The target is RNA polymerase subunit sigma-70 from Sphingobacteriaceae.

Target sequence: MTTYRSYTDHELLALLKTNDESAYKEIYNRFWFVLYGHAKRMLTDDEDAEDVVQDVFLTLWTKSEIIDLKTSLSSYLYTVVRNKIFDRFDHAKVKSKYIASLEKFIERGNYEADFLIREKQLHELIQQEINCLPEKMREIFKLSRHSNLSYQEIAEQLGVSEGVVRNQVSRALKILRSKFGIAILIYYYLN

Starting binder, a 64-residue minibinder: MSIYKELFEIAEKIAEKLNLDQLKDAMYIFFEEADEVDDPEEKILLKSLGEKLKFFYDERKKKQ

A model of the two together, with the target as the first chain:
Amino acid sequence: MTTYRSYTDHELLALLKTNDESAYKEIYNRFWFVLYGHAKRMLTDDEDAEDVVQDVFLTLWTKSEIIDLKTSLSSYLYTVVRNKIFDRFDHAKVKSKYIASLEKFIERGNYEADFLIREKQLHELIQQEINCLPEKMREIFKLSRHSNLSYQEIAEQLGVSEGVVRNQVSRALKILRSKFGIAILIYYYLN
Amino acid sequence: MSIYKELFEIAEKIAEKLNLDQLKDAMYIFFEEADEVDDPEEKILLKSLGEKLKFFYDERKKKQ
């Protein structure tokens, strides 16, 4: 049936929610190679990449009724590919490192007052390290964090190249990452 | 919940705080940091955040 090729991704997903196998096959034909390409960049073994993509389509089929697209179908499928790839690594080791990095900045449960105190102490420690950065790097880093300016706009304001701004921010973040872990990158953008 | 769902929510919150040009800057930072770290799990995590930010950037750019 040639009509399935003319359907939008949104229309195909709506049909998939009614258990339409032809809609599923069309989505598979549209996205398999693109998703395989993404999986292959993260995984060197062709069989692992194929397995990940097959798992993605199994997930699409089994969970189609509960999928609520806030973005495009391609966006959803891409997110599922990444989740499947991450699940293939040592989940306990990665989860432990990831959670420890984030919990310094996010506290939950019955100690919210204690959480606010620890957040203030962590913020002060981060500010102390920012103040220890070389003067030029510190100025650029503070502008990048506390203004609505892009790197290009900061570069224009300071009379330097965008490459210099990006390099200085990257170097500052590397210094901070060495002391606080990779969670500092998340902290930098959420605070 | 899976760690990837948490990462997607984190990337979404970051993207919400940034204008389009800042979002481009942020995704480059995550990719550059992913290239710098030696730990393969940290590398994957940072690449994942960078790719999710790139995703939000591309979607927002299409609406302009």

Every structure and every verdict on binding here is computed, not measured.

The first variant makes the binder mutations E6Y and D25V. Glu6 only grazes the target's Tyr98 and Ile99, while Asp25 rests on the target's Tyr151 and hydrogen bonds to its backbone, close to the like-charged Glu162. The variant ranks far lower than the starting design, which remains the baseline. No reliable pose emerges. Valine's side chain cannot make that hydrogen bond, which may matter, but either mutation could be responsible.

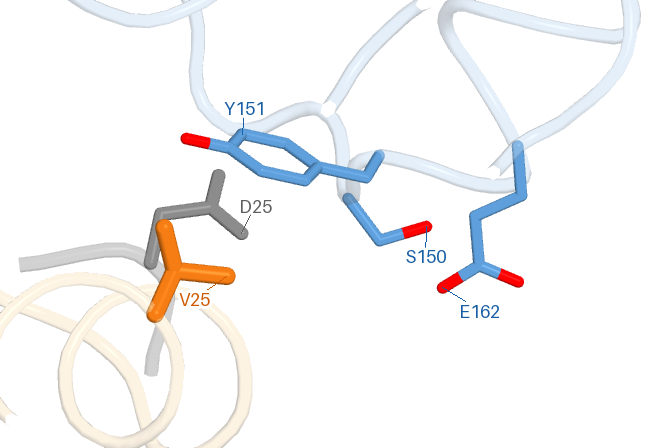
The site of D25V by the target's Ser150, Tyr151 and Glu162; in close-ups, old side chains are gray, new ones orange and target residues blue. Each close-up shows one of several predicted models, with close polar atoms joined by dashes; only those that persist from model to model count as bonds in the text.

Q22R and E33Q both fall in helix 2. Gln22 hydrogen bonds to the target's backbone at Ser147 and Leu149, and Glu33 forms a salt bridge with its Arg177 while lying against Leu185. This pair ranks higher and becomes the baseline. In a shifted pose, Arg22 bonds to the backbone of Ser144 and Ser147, and Gln33 trades the salt bridge for hydrogen bonds to Ser170 and Arg177. Arginine's reach plausibly suits the backbone carbonyls around this loop, and glutamine can both donate and accept, but the credit cannot be divided.

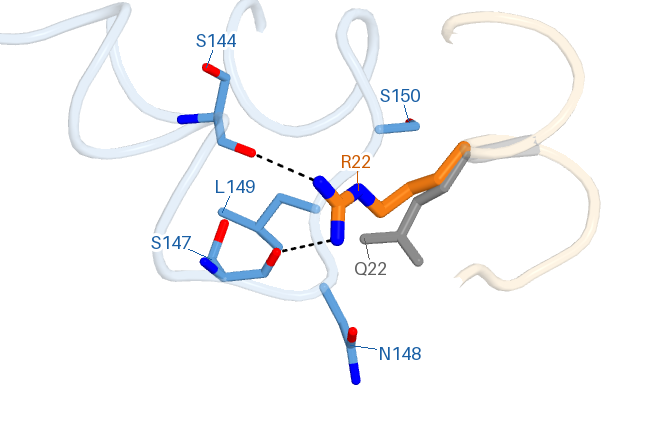
Q22R with the target's Ser144 and Ser147 through Ser150.

Next come K13Q and D39E. Lys13 brushes the target's Leu190, and Asp39, in a loop, has no lasting partner. The ranking hardly moves, so neither is kept. Gln13 skims Ile106 and Leu190 and Glu39 still finds nothing, suggesting that both positions are peripheral.

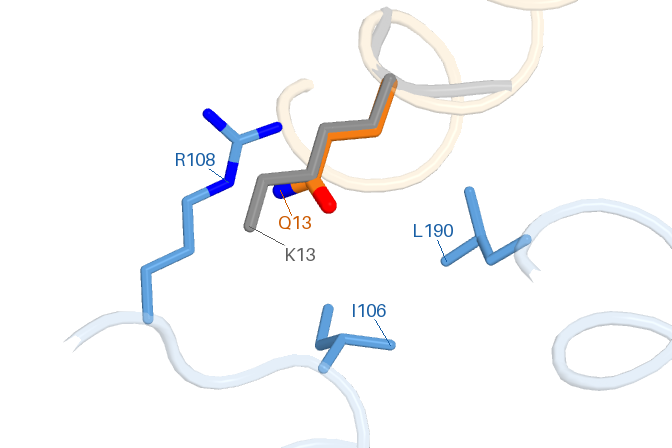
K13Q with the target's Ile106, Arg108 and Leu190.

I29Q and E36D return to helix 2, where Ile29 sits against the target's Tyr151, Ser170 and Leu173, and Glu36 now only just reaches Lys174 and Arg177. Together they are expected to help, and both join the baseline. Gln29 stays against Leu173 and adds a hydrogen bond to Ser170, while Asp36 lies against Lys174 and forms a salt bridge with Arg177. The binder's Asp25 also pairs with the target's Arg166, and its Glu32 takes over a hydrogen bond to Ser170 from Gln33. A better match to this polar, basic surface is the likely reason.

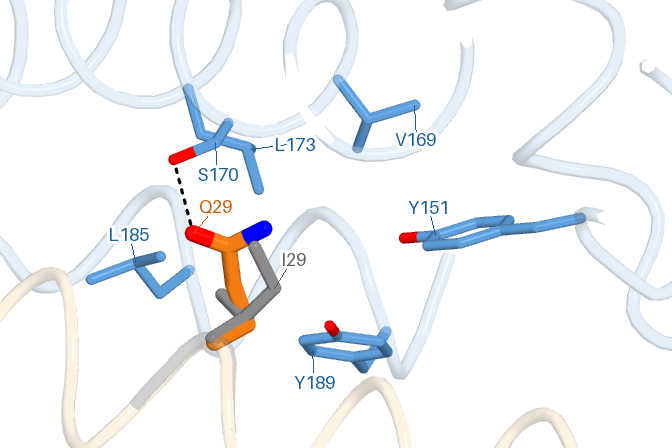
I29Q with the target's Tyr151, Ser170, Leu173 and their neighbors.

V37S and L45M replace a loop valine that leans on the target's Arg177 and a helix 3 leucine that now meets its Ile182. The variant ranks level with the baseline and is set aside. The pose shifts, Ser37 nearly loses Arg177, and Met45 keeps Ile182. Methionine seems a fair substitute for leucine, and a new salt bridge from the binder's Glu42 to Arg177 may offset the lost packing.

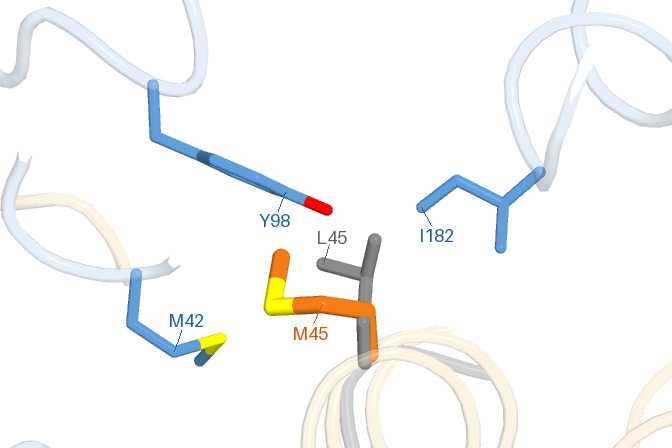
L45M with the target's Met42, Tyr98 and Ile182.

With D21K and P40K, lysines replace an aspartate that grazes the target's Ser150 and a proline with no regular contact. No real change is predicted, and the baseline stands. Lys21 gains a salt bridge to Glu153 and Lys40 brushes Phe89, but the binder's Asp25 loses Arg166. One ion pair may simply cancel the other.

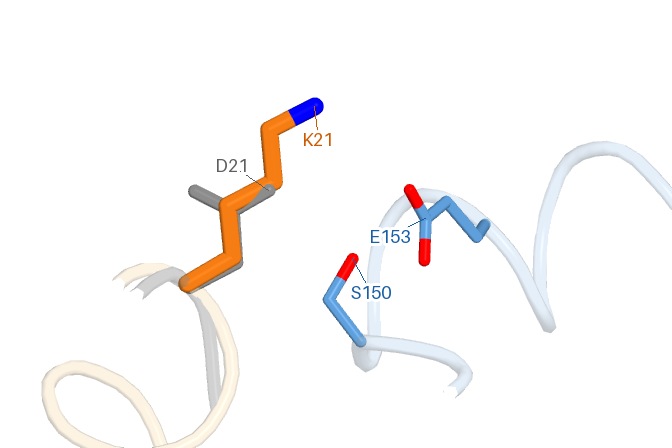
D21K with the target's Ser150 and Glu153.

E42Y and L46I alter helix 3 residues that both rest on the target's Ile182. The combination is expected to hurt and is dropped. Tyr42 adds Tyr98 and Ile46 adds Leu185, so local contacts do not explain the result. Possible costs are the loss of the binder's Asp25 bridge to Arg166 and isoleucine's weaker preference for helices.

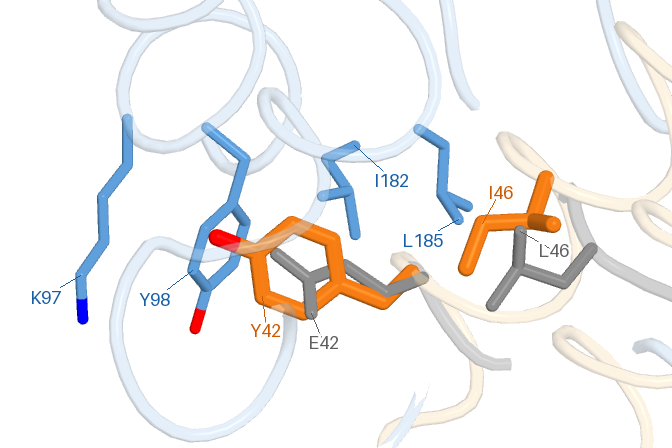
E42Y and L46I with the target's Lys97, Tyr98, Ile182 and Leu185.

In I3A with E51V, the outgoing Ile3 touches the target's Phe86, while Glu51 has only glancing contact with its Arg41 and Met42. This ranks about the same and is not adopted. Ala3 gives up Phe86, but Val51 settles against Phe86 and Phe89, so the aromatic patch perhaps just changes hydrophobic partners.

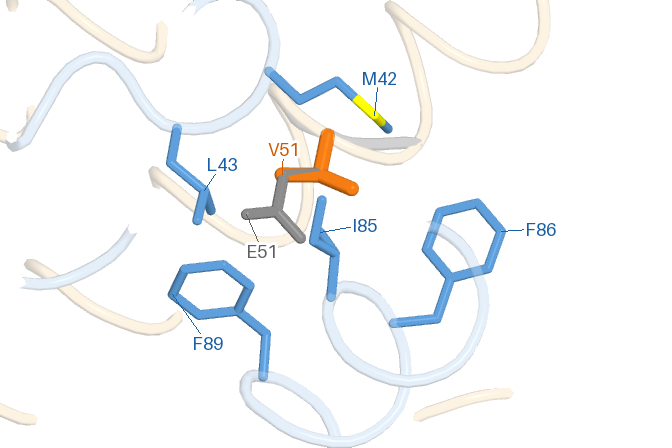
E51V with the target's Met42, Phe86, Phe89 and nearby residues.

E6Y appears again, now with I10M. In this baseline Glu6 has no stable partner, and Ile10 contacts the target's Ile186. The ranking is essentially unchanged, so the baseline holds. In a shifted pose Tyr6 meets Ile106 and Met10 spans Ile186 and Leu190, while the binder's Leu49 loses Ile186. Tolerance of Tyr6 here points toward D25V as the first variant's problem, although the backgrounds differ.

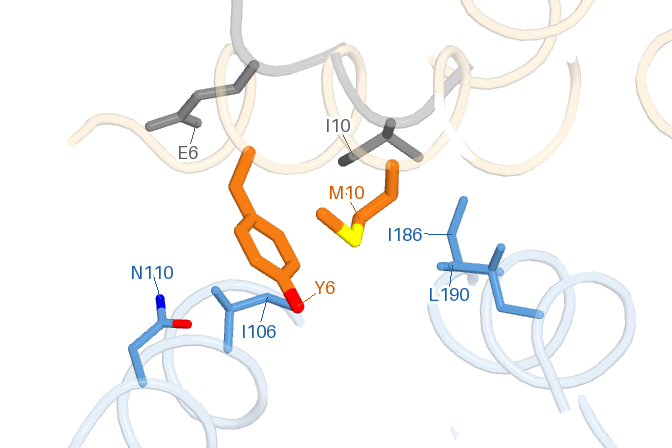
E6Y and I10M with the target's Ile106, Asn110, Ile186 and Leu190.

I14R and F30D put charges in place of Ile14, which lies on the target's Tyr189 and Leu190, and Phe30, which lies on its Leu185 and Tyr189. The result ranks much lower and is discarded. The binder adopts a different pose, with Arg14 against Tyr189 and bonded to the Asn191 backbone, and Asp30 bonded to Tyr189. These hydrogen bonds probably cannot repay the lost hydrophobic cover on the target's C-terminal helix.

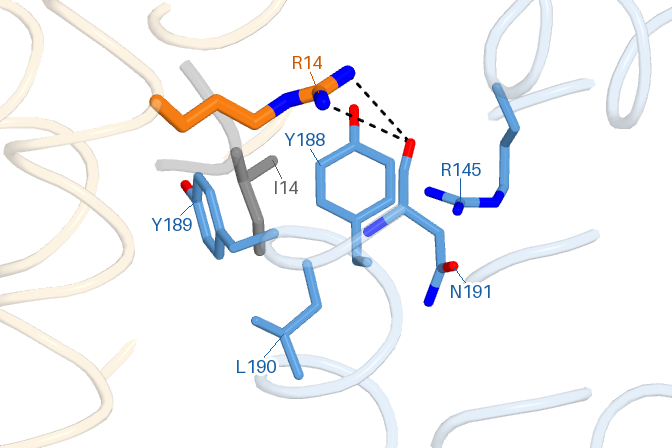
I14R with the target's Arg145 and Tyr188 through Asn191.

L45Q and L46S make polar residues of neighboring leucines that both touch the target's Ile182. They are expected to hurt badly and are not kept. No dependable pose is found, leaving no contacts to inspect. Removing this hydrophobic surface could weaken the interface, the binder's own core, or both.

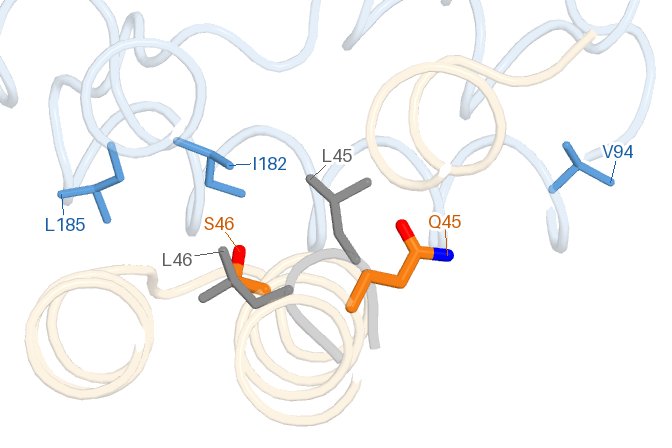
The sites of L45Q and L46S by the target's Val94, Ile182 and Leu185.

Another variant pairs L18S with P40V. Leu18 reaches from a loop to the target's Tyr189, whereas Pro40 has no consistent contact. It ranks lower, leaving the baseline in place. Neither new residue holds on to the target. Losing the packing against Tyr189 is the likelier cause, since lysine at position 40 was tolerated.

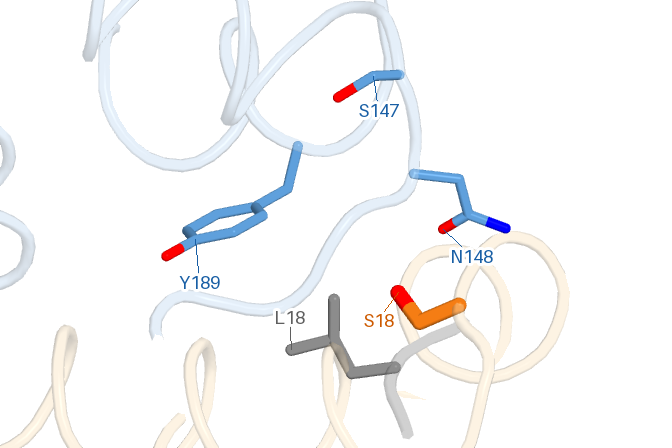
L18S with the target's Ser147, Asn148 and Tyr189.

E32N and Q33D shorten adjacent side chains. Glu32 hydrogen bonds to the target's Ser170, and Gln33 bonds to the Ser170 backbone and Arg177 while touching Leu185. The pair is expected to hurt, so it goes no further. Asn32 loses contact, and Asp33 forms a salt bridge with Arg177 but gives up Ser170. Reaching that serine may be worth more than another ion pair.

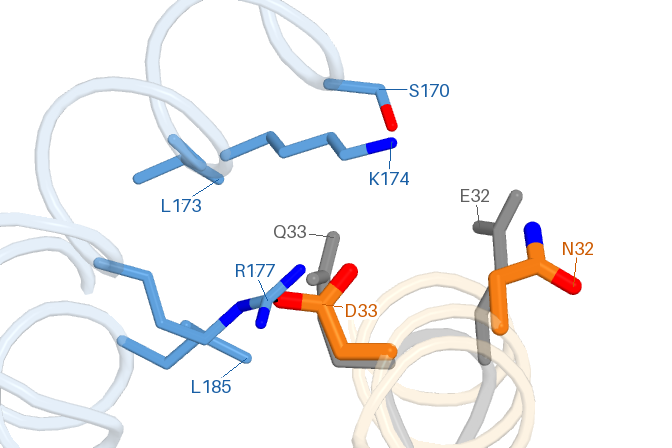
Q33D and E32N with the target's Ser170, Lys174, Arg177 and neighbors.

Q33E restores the original glutamate in place of that same Gln33, while L45F enlarges the leucine on the target's Ile182. This variant ranks far below the baseline and is rejected. Glu33 regains the Arg177 salt bridge but loses the Ser170 backbone bond, since a carboxylate has no hydrogen to donate. Phe45 spreads across Tyr98, Ile99, Ile182 and Ile186, possibly crowding the site. Either could contribute, though both acids tried at position 33 accompany a drop.

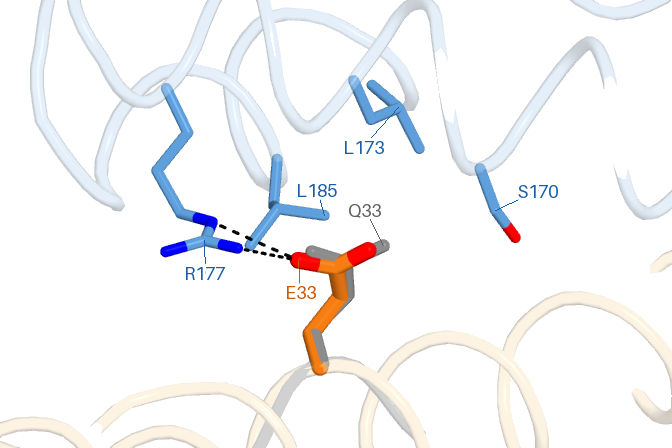
Q33E with the target's Ser170, Leu173, Arg177 and Leu185.

I3V trims the isoleucine on the target's Phe86, and D36K reverses the charge of the aspartate beside its Lys174 and Arg177. The two rank lower and are left out. Val3 touches Val94 instead, and Lys36 bonds to Ser170, which the binder's Gln29 and Glu32 no longer do. A positive charge near basic residues is the more plausible culprit, given that the variant with Ala3 held level.

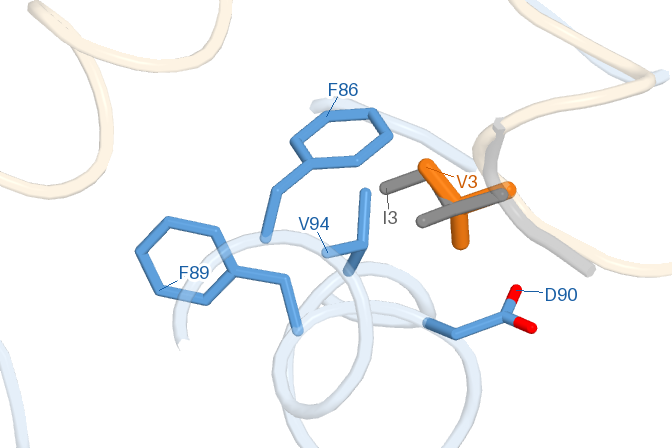
I3V with the target's Phe86, Phe89, Asp90 and Val94.

A26L and D36E each lengthen a side chain. Ala26 sits against the target's Tyr189, and Asp36 engages Lys174 and Arg177. A large loss is predicted, and the baseline stays. The pose shifts: Leu26 still meets Tyr189, but Glu36 only skims the basic residues, and the binder's Lys17 and Leu18 lose Leu190 and Tyr189, respectively. Leucine may wedge the helices apart, while glutamate again seems to fit less well than aspartate.

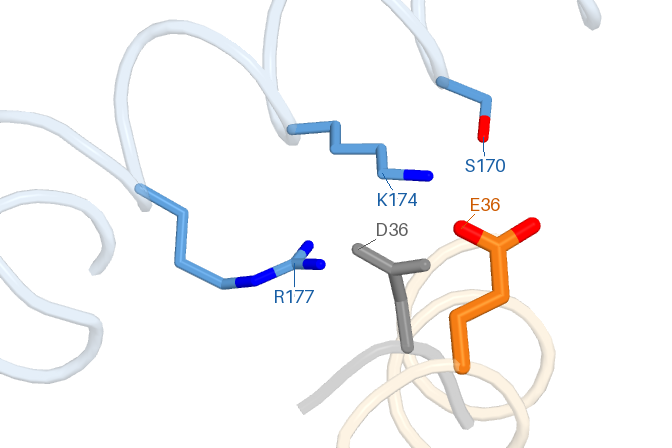
D36E with the target's Ser170, Lys174 and Arg177.

The best design overall carries Q22R, I29Q, E33Q and E36D. It ranks far higher than the start and has a confidently predicted interface.

Final sequence: MSIYKELFEIAEKIAEKLNLDRLKDAMYQFFEQADDVDDPEEKILLKSLGEKLKFFYDERKKKQ

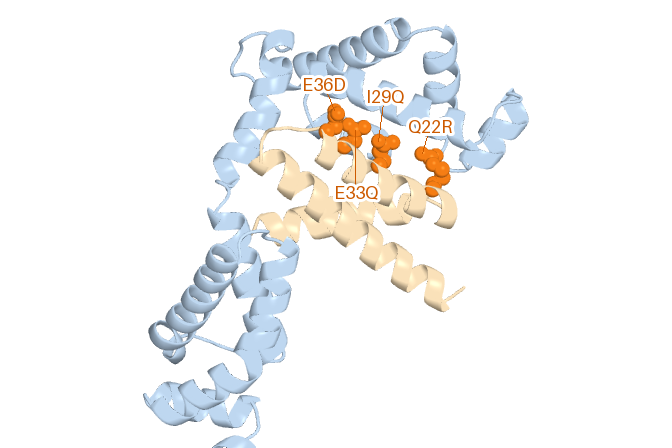
The final complex, with the target pale blue, the binder pale orange and the changed side chains as orange spheres.

Bearing in mind that every mutation was tested in a pair, the predictions favor a hydrophobic grip beside a well-fitted polar network. The binder's Ile10, Ile14, Leu18, Phe30, Leu45, Leu46 and Leu49 cover the target's Ile182, Leu185, Ile186, Tyr189 and Leu190, with a small alanine at binder position 26. Helix 1 also covers the target's Phe86. On helix 2, the favored residues are Arg22 for the target's backbone from Ser144 to Leu149, Asp25 for Tyr151 and Arg166, Gln29, Glu32 and Gln33 around Ser170, and Asp36 for Lys174 and Arg177.

The predictions argue against polar or charged replacements in the hydrophobic patch, extra bulk at binder position 26, an aromatic at 45, an acid at 33, and lysine or glutamate at 36. Additional contacts or salt bridges alone do not reliably improve predicted binding.